Target, a bacterial ArsR family transcriptional regulator: MKIIEIMKVLGDENRLRILNLLYNSDLLCVCDIEEVLKLSQSNTSRHLNKLKILNLINSEKKAQWVYYNINRKKLEKYTFIGEILKNLNDEIFKKDVRNLKIYLKNKKKC

Starting antibody Fv, with heavy (HC) and light (LC) chains each numbered sequentially: VH: QVQLVQSGAELKKPGASVKLSCKASGYTRTFSSVSWVKQATGQGLEWIGEIIPQQGITYYNEKFKGRATLTADKSTSTAYMELRSLRSEDSAVYFCARSSDFTSFDIWGTGTTVTVSS VL: DIQMTQSPSSLSASVGDRVTITCKASDHIKKKLAWYQQKPGQAPRLLISGASTLQTGVPSRFSGSGTGKDYTLTISSLQPEDFATYYCQQSKEFTTTFGGGTKVEIK

Predicted structure:
Amino acid sequence: MKIIEIMKVLGDENRLRILNLLYNSDLLCVCDIEEVLKLSQSNTSRHLNKLKILNLINSEKKAQWVYYNINRKKLEKYTFIGEILKNLNDEIFKKDVRNLKIYLKNKKKC
Amino acid sequence: QVQLVQSGAELKKPGASVKLSCKASGYTRTFSSVSWVKQATGQGLEWIGEIIPQQGITYYNEKFKGRATLTADKSTSTAYMELRSLRSEDSAVYFCARSSDFTSFDIWGTGTTVTVSS
Amino acid sequence: DIQMTQSPSSLSASVGDRVTITCKASDHIKKKLAWYQQKPGQAPRLLISGASTLQTGVPSRFSGSGTGKDYTLTISSLQPEDFATYYCQQSKEFTTTFGGGTKVEIK
Repeated sequence: MKIIEIMKVLGDENRLRILNLLYNSDLLCVCDIEEVLKLSQSNTSRHLNKLKILNLINSEKKAQWVYYNINRKKLEKYTFIGEILKNLNDEIFKKDVRNLKIYLKNKKKC
Repeated sequence: QVQLVQSGAELKKPGASVKLSCKASGYTRTFSSVSWVKQATGQGLEWIGEIIPQQGITYYNEKFKGRATLTADKSTSTAYMELRSLRSEDSAVYFCARSSDFTSFDIWGTGTTVTVSS
Repeated sequence: DIQMTQSPSSLSASVGDRVTITCKASDHIKKKLAWYQQKPGQAPRLLISGASTLQTGVPSRFSGSGTGKDYTLTISSLQPEDFATYYCQQSKEFTTTFGGGTKVEIK
């Protein structure tokens, strides 16, 4: 995996917002991410695919749903990615985490 | 496997403060939050509050608001709880615990015993 | 705050018995309920999340059920390692609260 491709993928606000949710939660489905971020299904799926192609996230199918988490081995190998995620402190990212907490406390199953 | 390692036992006088630590160790780099839970001897569990270490966002049980302060150091993966104006009823074991979804606590620290006696 | 009333406060049982522990919430918690096991000198261990979801590594003899305000933990065939104190926890509200505990003792 080339550093330039990682930098290009991380250079998108919505992809950083997705990574921020997955940094603060172990496992989320696409509907969780759509609802918290208020993104369309197609937009969310496109961003998730870009993150998955670079192995920044893992996917797992459970019954009829696909779940995502951060690829922890990538953060261990490329420590700068973890440092970027630790520093997502702008208000948009903080609001996303607050919304994630509210969502998960009220969530019904996908 | 992630483990939460807590600081050692504390003996304090009434009116003092105590600052407890909770360090995450292991290979995971993802945490949604760290909560603190009190258990007095022979009694149940009481939630004190929660911190999201990445952003420093805190939530407190109103019962402890004003006396408890939660902080975190992202560089050392350590969460802290400071409890001020200690009283004998603060004598308890204090656990830190991780929630992966802001609801249930799937990983718990070993606990720190705090004894407040005059 | 939502109060959790756990019953019984203690019970005596023999190995092989079916044990049932209940928690009643003071308001609807929409299955945002967890069950924990705690042995003396140890931290609590998460058994069940979301009222009925068994955690990895927890034996299948443990099960949870319930909806609304009323929730149950069942141990279908009690084993020697199951003698412990059990707690429920609601996580629907901002301030999470625990039940008073149920001590399961050998008869």

All structures and binding outcomes here are computed predictions, and none has been checked by experiment.

The first candidate makes HC F31M and HC Q54N. HC Phe31 only grazes target Asn24, while HC Gln54 lies against target Tyr23 and Lys86 and hydrogen-bonds to Asn20, Asn24 and the Leu85 backbone. The modelled interface improves, and this becomes the baseline. HC Met31 has no stable contact. The shorter HC Asn54 keeps the packing but gives up the hydrogen bonds, and neighbouring HC Gln55 now bonds to target Asn20. The loop may fit better this way, though neither change is tested alone.

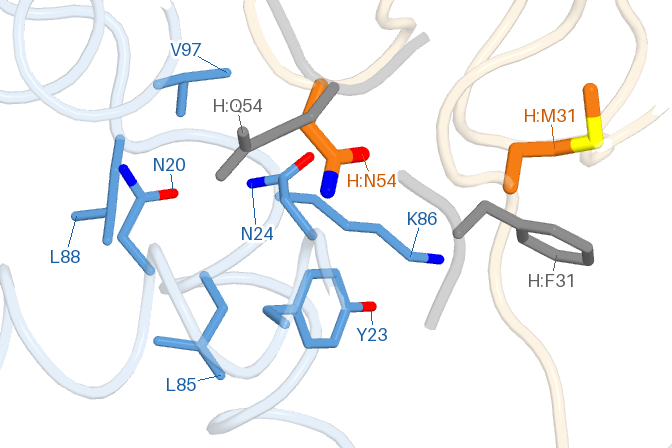
HC Q54N and F31M near target Asn20, Tyr23, Asn24 and Lys86, with old side chains gray, new ones orange and target residues blue. Here and below, any dashes link polar atoms that lie close in one sampled model; some don't hold up in repeat predictions, and the text doesn't count them.

Next come HC S100D, HC T103I and LC S91K. HC Ser100 hydrogen-bonds to target Ser25 and Asp26, HC Thr103 rests against target Lys105, and the LC Ser91 backbone bonds to that same lysine. Computed binding goes down sharply, and the baseline stays. No reliable pose emerges, so new contacts cannot be read. Repulsion is plausible, since the changes put an acid beside target Asp26 and a base beside Lys105.

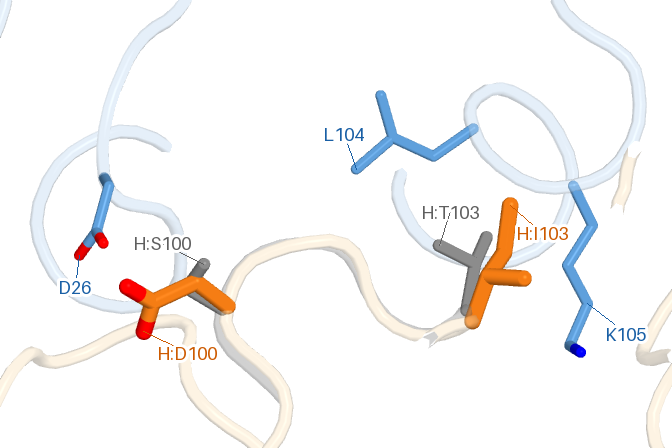
HC S100D and T103I laid onto the baseline pose, with target Asp26, Leu104 and Lys105.

HC Y59L, S100K and T103E replace residues that touch target Lys101, Ser25 and Asp26, and Lys105, respectively. The modelled interface deteriorates badly, and the set is dropped. HC Lys100 forms a salt bridge with target Asp26, but HC Leu59 and Glu103 hardly reach their partners. Lost packing against the target lysines may outweigh the new charge pair.

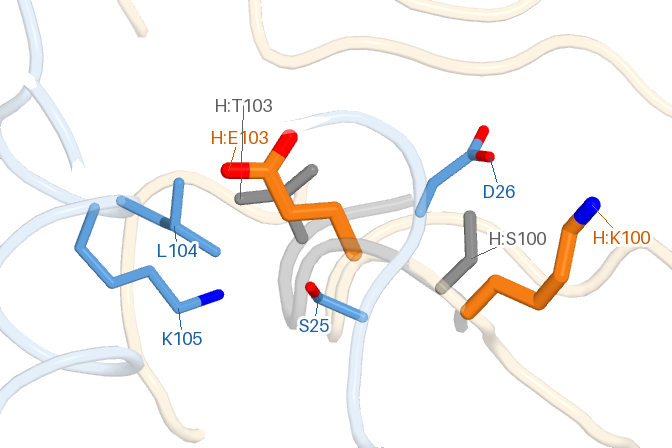
HC S100K and T103E with target Ser25, Asp26, Leu104 and Lys105.

HC D101T and LC T53L alter residues that only brush target Leu104 and Lys109, respectively. Computed binding goes down, so neither is kept. HC Thr101 remains marginal and LC Leu53 finds no lasting partner. The contacts do not explain the decline.

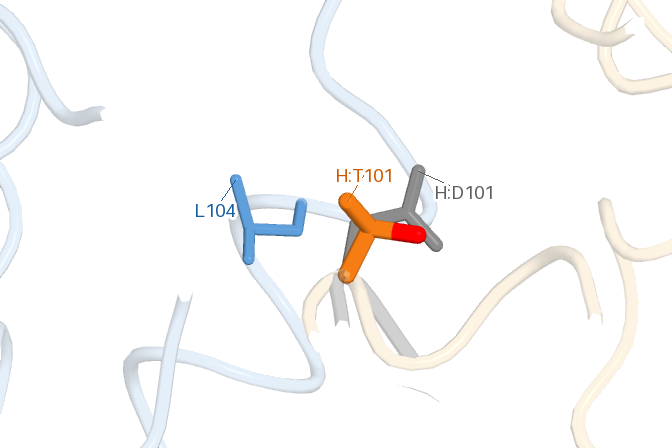
HC D101T beside target Leu104.

Another candidate pairs HC S32R with LC E93S. HC Ser32 scarcely meets target Asn24, and LC Glu93 uses its backbone to bond to target Lys105. Computed binding goes up, and both changes enter the baseline. HC Arg32 stretches across target Asn24 and Ser25 and bonds to the Ser25 backbone, despite the nearby positive charge of target Arg72. LC Ser93 preserves the backbone bond. The arginine's reach is a likely contributor, although its effect is not isolated.

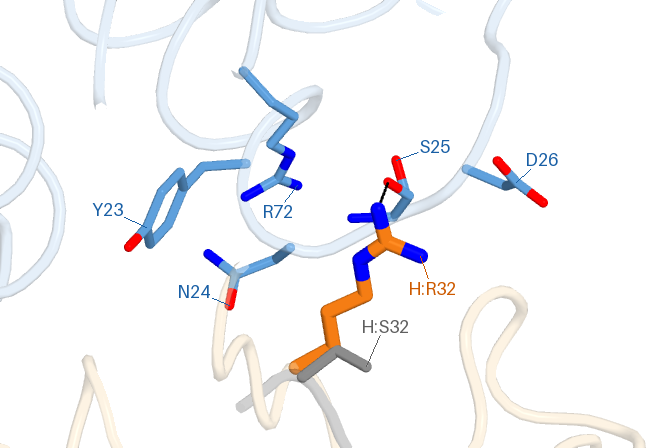
HC S32R with target Tyr23, Asn24, Ser25, Asp26 and Arg72.

HC R32Y and LC S93F revisit those positions, replacing the arginine at target Asn24 and Ser25 and the serine at target Lys105. A large drop in computed binding follows, and the baseline holds. HC Tyr32 now just skims target Glu91, and LC Phe93 sits against target Asp26. Such different partners suggest that the antibody is reseated, perhaps because the original arrangement cannot hold both rings.

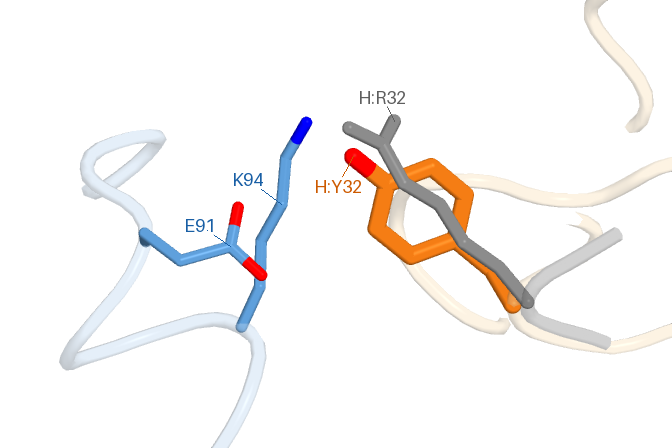
HC R32Y near target Glu91 and Lys94, with the baseline laid onto the candidate's pose.

HC D101N arrives with LC S91G and T96Y. HC Asp101 grazes target Leu104, the LC Ser91 backbone bonds to target Lys105, and LC Thr96 has no regular contact. The modelled interface improves, and all three carry forward. HC Asn101 hydrogen-bonds with target Asp26 and fits against it and Leu104, while HC Arg32 gains a salt bridge to Asp26. LC Gly91 retains its bond to target Lys105, and LC Tyr96 adds its own. Removing a negative charge near Asp26 and giving Lys105 another polar partner could both help.

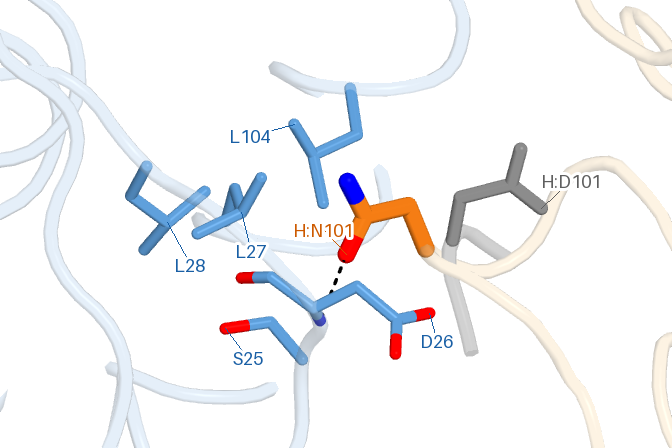
HC D101N with target Ser25, Asp26, Leu27 and Leu104.

The next changes are HC Q55F and T103L. HC Gln55 bonds to target Asn20, Asn24 and the Leu88 backbone and leans on Lys94 and Val97; HC Thr103 touches target Lys105. Computed binding is about level, leaving the baseline in place. HC Phe55 nestles against target Phe93, Lys94 and Val97, and HC Leu103 still meets Lys105. Nonpolar packing may roughly repay the lost hydrogen bonds.

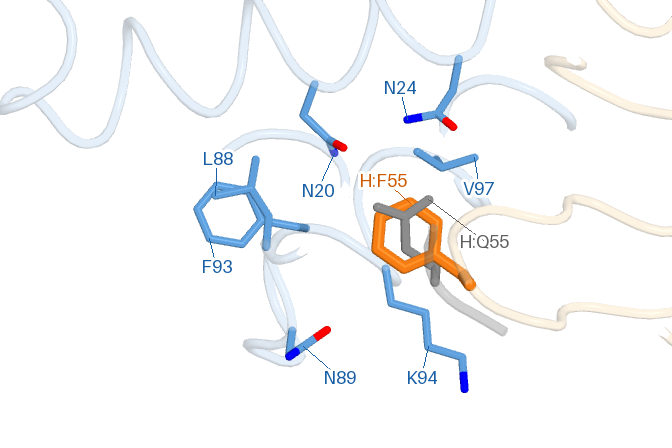
HC Q55F among target Asn20, Asn24, Phe93, Lys94 and Val97.

HC T103L returns alongside HC T28I. The old threonines supply packing against target Lys105 and a backbone bond to target Glu76, respectively. The modelled interface is essentially unchanged in quality, and the pair is set aside. HC Ile28 has no persistent contact, while HC Leu103 again lies along target Lys105. That packing apparently does not need the threonine hydroxyl.

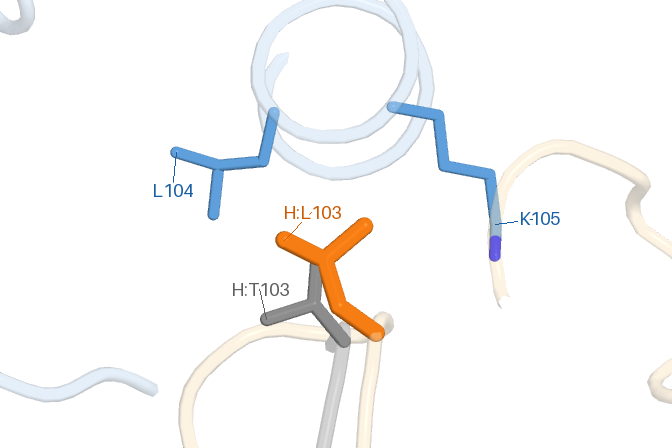
HC T103L beside target Leu104 and Lys105.

HC S100R and LC K92A replace a serine bonded to target Asp26 and a lysine bonded to target Asn106. Computed binding holds steady, as does the baseline. HC Arg100 forms a salt bridge with target Asp26, but HC Arg32 loses its own, and LC Ala92 only brushes target Lys105. The new arginine seems to take over an existing role more than add one.

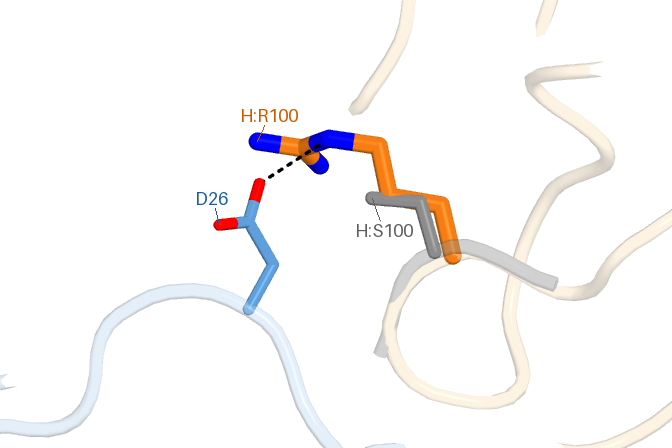
HC S100R beside target Asp26.

The following candidate combines HC S100L, HC N101Q and LC F94L. HC Ser100 and Asn101 both bond to target Asp26, and LC Phe94 covers target Lys101, Ile102 and Lys105. There is little movement in computed binding, and nothing is adopted. HC Leu100 touches target Asp26, HC Gln101 bonds to target Ser25 and the Leu27 backbone, and LC Leu94 reaches only target Lys105. Broader packing by HC Arg32 may help offset the losses.

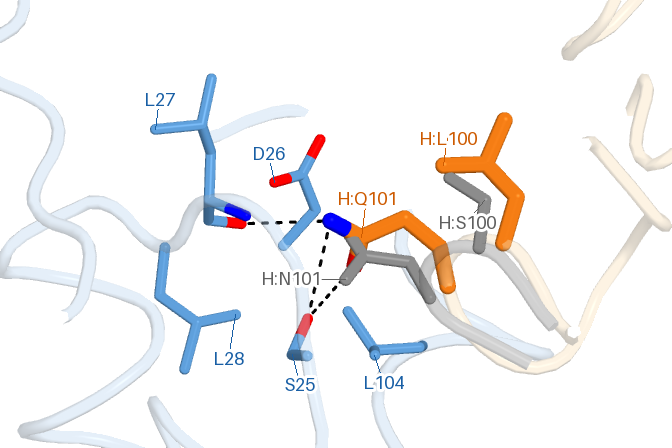
HC N101Q and S100L with target Ser25, Asp26, Leu27 and Leu104.

HC I52H and N101T change the isoleucine against target Val97 and the asparagine at target Asp26 and Leu104. The modelled interface deteriorates severely, and both are discarded. The pose shifts, each new residue makes only glancing contact with target Asp26, and HC Asn54 and Gln55 lose hydrogen bonds. A polar ring may suit Val97 poorly, or the branched threonine may fail to replace the amide.

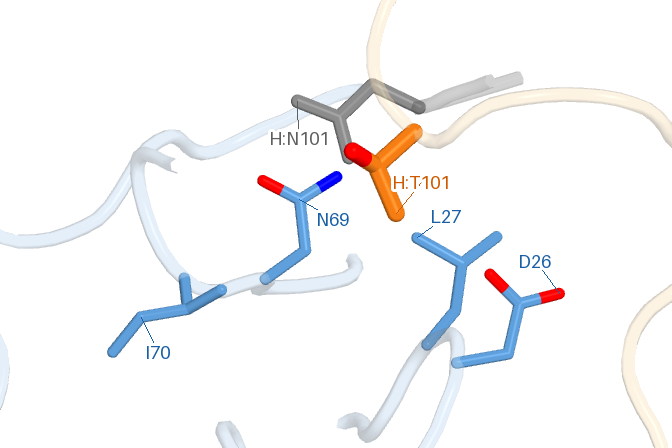
HC N101T near target Asp26, Leu27, Asn69 and Ile70, with the baseline laid onto the candidate's pose.

HC R29K and D106N follow. HC Arg29 forms a salt bridge with target Glu76, and HC Asp106 sits near the like-charged target Asp26. Computed binding stays much the same, so the baseline remains. HC Lys29 and Asn106 hardly touch those partners. Relief of repulsion may cancel the lost bridge, or both may matter little.

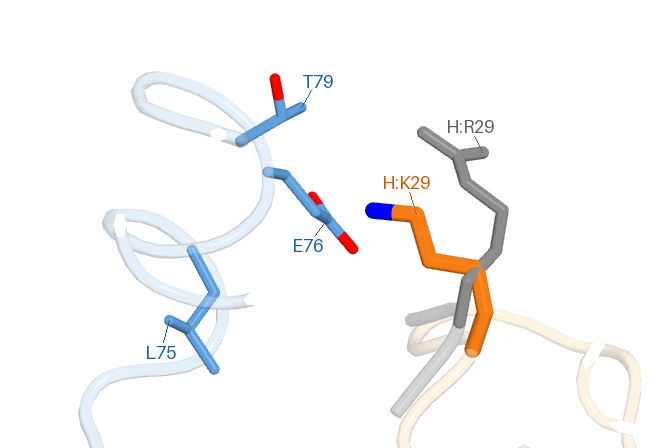
HC R29K with target Leu75, Glu76 and Thr79.

HC S100R and N101L are tried with LC S93K. The old HC residues bond to target Asp26, and the LC Ser93 backbone to target Lys105. Computed binding goes down steeply, and the candidate is dropped. The antibody cannot be placed with confidence. Since HC Arg100 is tolerated in an earlier candidate, suspicion falls on losing the HC Asn101 amide or adding positive charge near target Lys105.

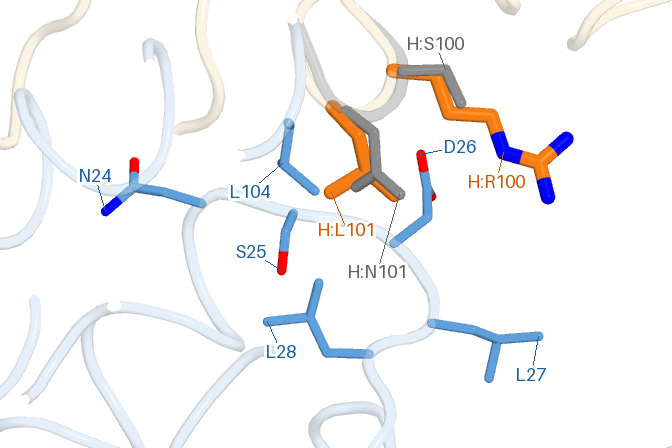
HC N101L and S100R laid onto the baseline pose, with target Ser25, Asp26, Leu27 and Leu104.

HC N54R and I57P both fall in CDR-H2. HC Asn54 contacts target Tyr23, Lys86 and the Leu85 backbone, and HC Ile57 lies against target Lys94 and Arg98. The result is a major deterioration of the modelled interface, and neither is kept. HC Arg54 bonds to target Asn20 and the Lys86 backbone, but HC Pro57 loses steady contact, and HC Gln55 gives up its bonds to target Asn20, Asn24 and Leu88. The arginine may displace its neighbour, or the proline may distort the loop.

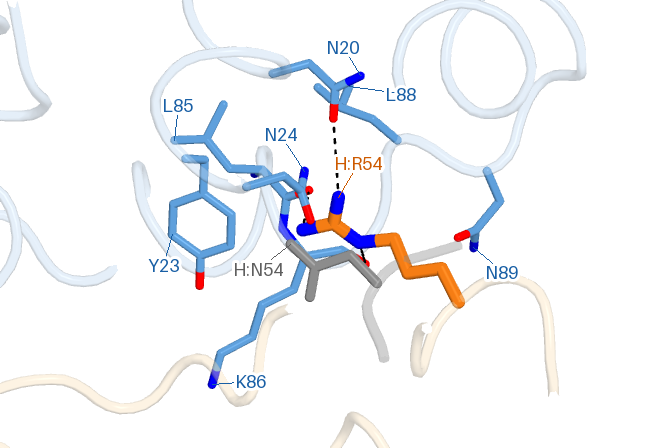
HC N54R among target Asn20, Tyr23, Asn24, Lys86 and Leu88.

HC I57T, Y59W and S100R alter contacts with target Lys94 and Arg98, Lys101, and Asp26, respectively. The modelled interface comes out about even, and the baseline stands. HC Thr57 keeps target Arg98, HC Trp59 keeps target Lys101, and HC Arg100 pairs with target Asp26. The replacements appear to cover most of the old roles, with an aromatic face still against the lysine's hydrocarbon stem.

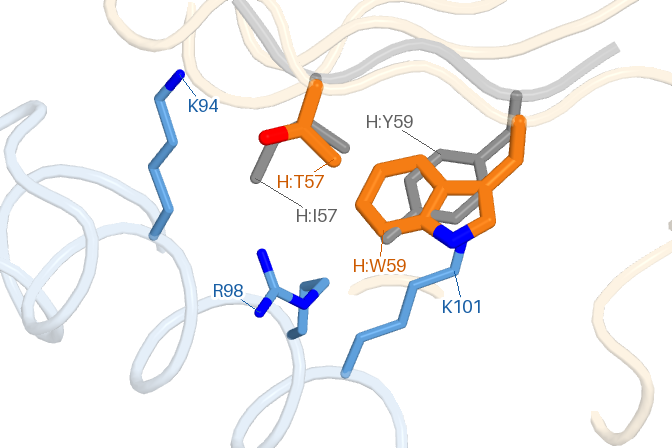
HC I57T and Y59W with target Lys94, Arg98 and Lys101.

HC R32Y and Y59F are combined with LC G50E. HC Arg32 engages target Asn24, Ser25 and Asp26, HC Tyr59 rests on target Lys101, and LC Gly50 grazes target Lys109. Computed binding is practically unchanged, and the baseline is retained. HC Tyr32 spreads over target Asn24 to Asp26, HC Phe59 keeps its packing, and LC Glu50 finds no stable partner. Tyrosine fits here, so the earlier drop with HC R32Y probably reflects LC S93F or the different background.

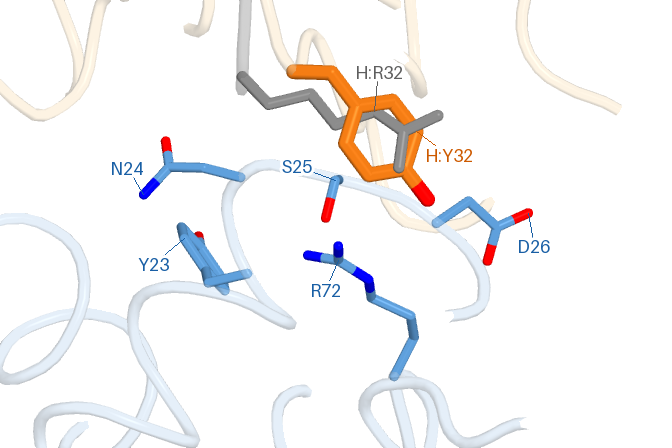
HC R32Y with target Tyr23, Asn24, Ser25, Asp26 and Arg72.

The best design carries HC F31M, S32R, Q54N and D101N with LC S91G, E93S and T96Y. Its interface is confidently modelled, and its computed binding is far above that of the start.

Final sequence: VH: QVQLVQSGAELKKPGASVKLSCKASGYTRTMRSVSWVKQATGQGLEWIGEIIPNQGITYYNEKFKGRATLTADKSTSTAYMELRSLRSEDSAVYFCARSSNFTSFDIWGTGTTVTVSS VL: DIQMTQSPSSLSASVGDRVTITCKASDHIKKKLAWYQQKPGQAPRLLISGASTLQTGVPSRFSGSGTGKDYTLTISSLQPEDFATYYCQQGKSFTYTFGGGTKVEIK

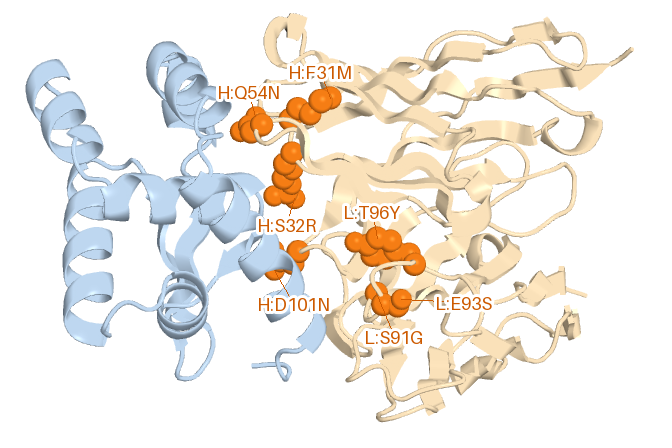
The final complex, with the target pale blue, the binder pale orange and side chains that differ from the start as orange spheres.

Around target Asn24 to Asp26, the predictions favor a far-reaching side chain at HC 32 and a neutral amide at HC 101, although every preference here is inferred from grouped changes. HC 100 accepts serine, leucine or arginine. Across target Asn20, Tyr23 and Lys94 to Arg98, they favor compact HC Asn54, glutamine or phenylalanine at HC 55, and packing from HC Ile52 and an isoleucine or threonine at HC 57. Target Lys101 suits an aromatic ring at HC 59 and the charge of HC Glu50. Target Lys105 suits an uncharged residue at HC 103 and hydrogen bonds from LC Tyr96 and the backbone of LC 91 and 93.

The predictions argue against candidates with aspartate at HC 100, threonine or leucine at HC 101, lysine at LC 91 or 93, or phenylalanine at LC 93. They also disfavor giving up the packing at HC 59 and 103 together, or disturbing CDR-H2 with HC His52 or the pairing of HC Arg54 and Pro57. A new salt bridge or hydrogen bond does not reliably raise computed binding when existing contacts are lost along the way.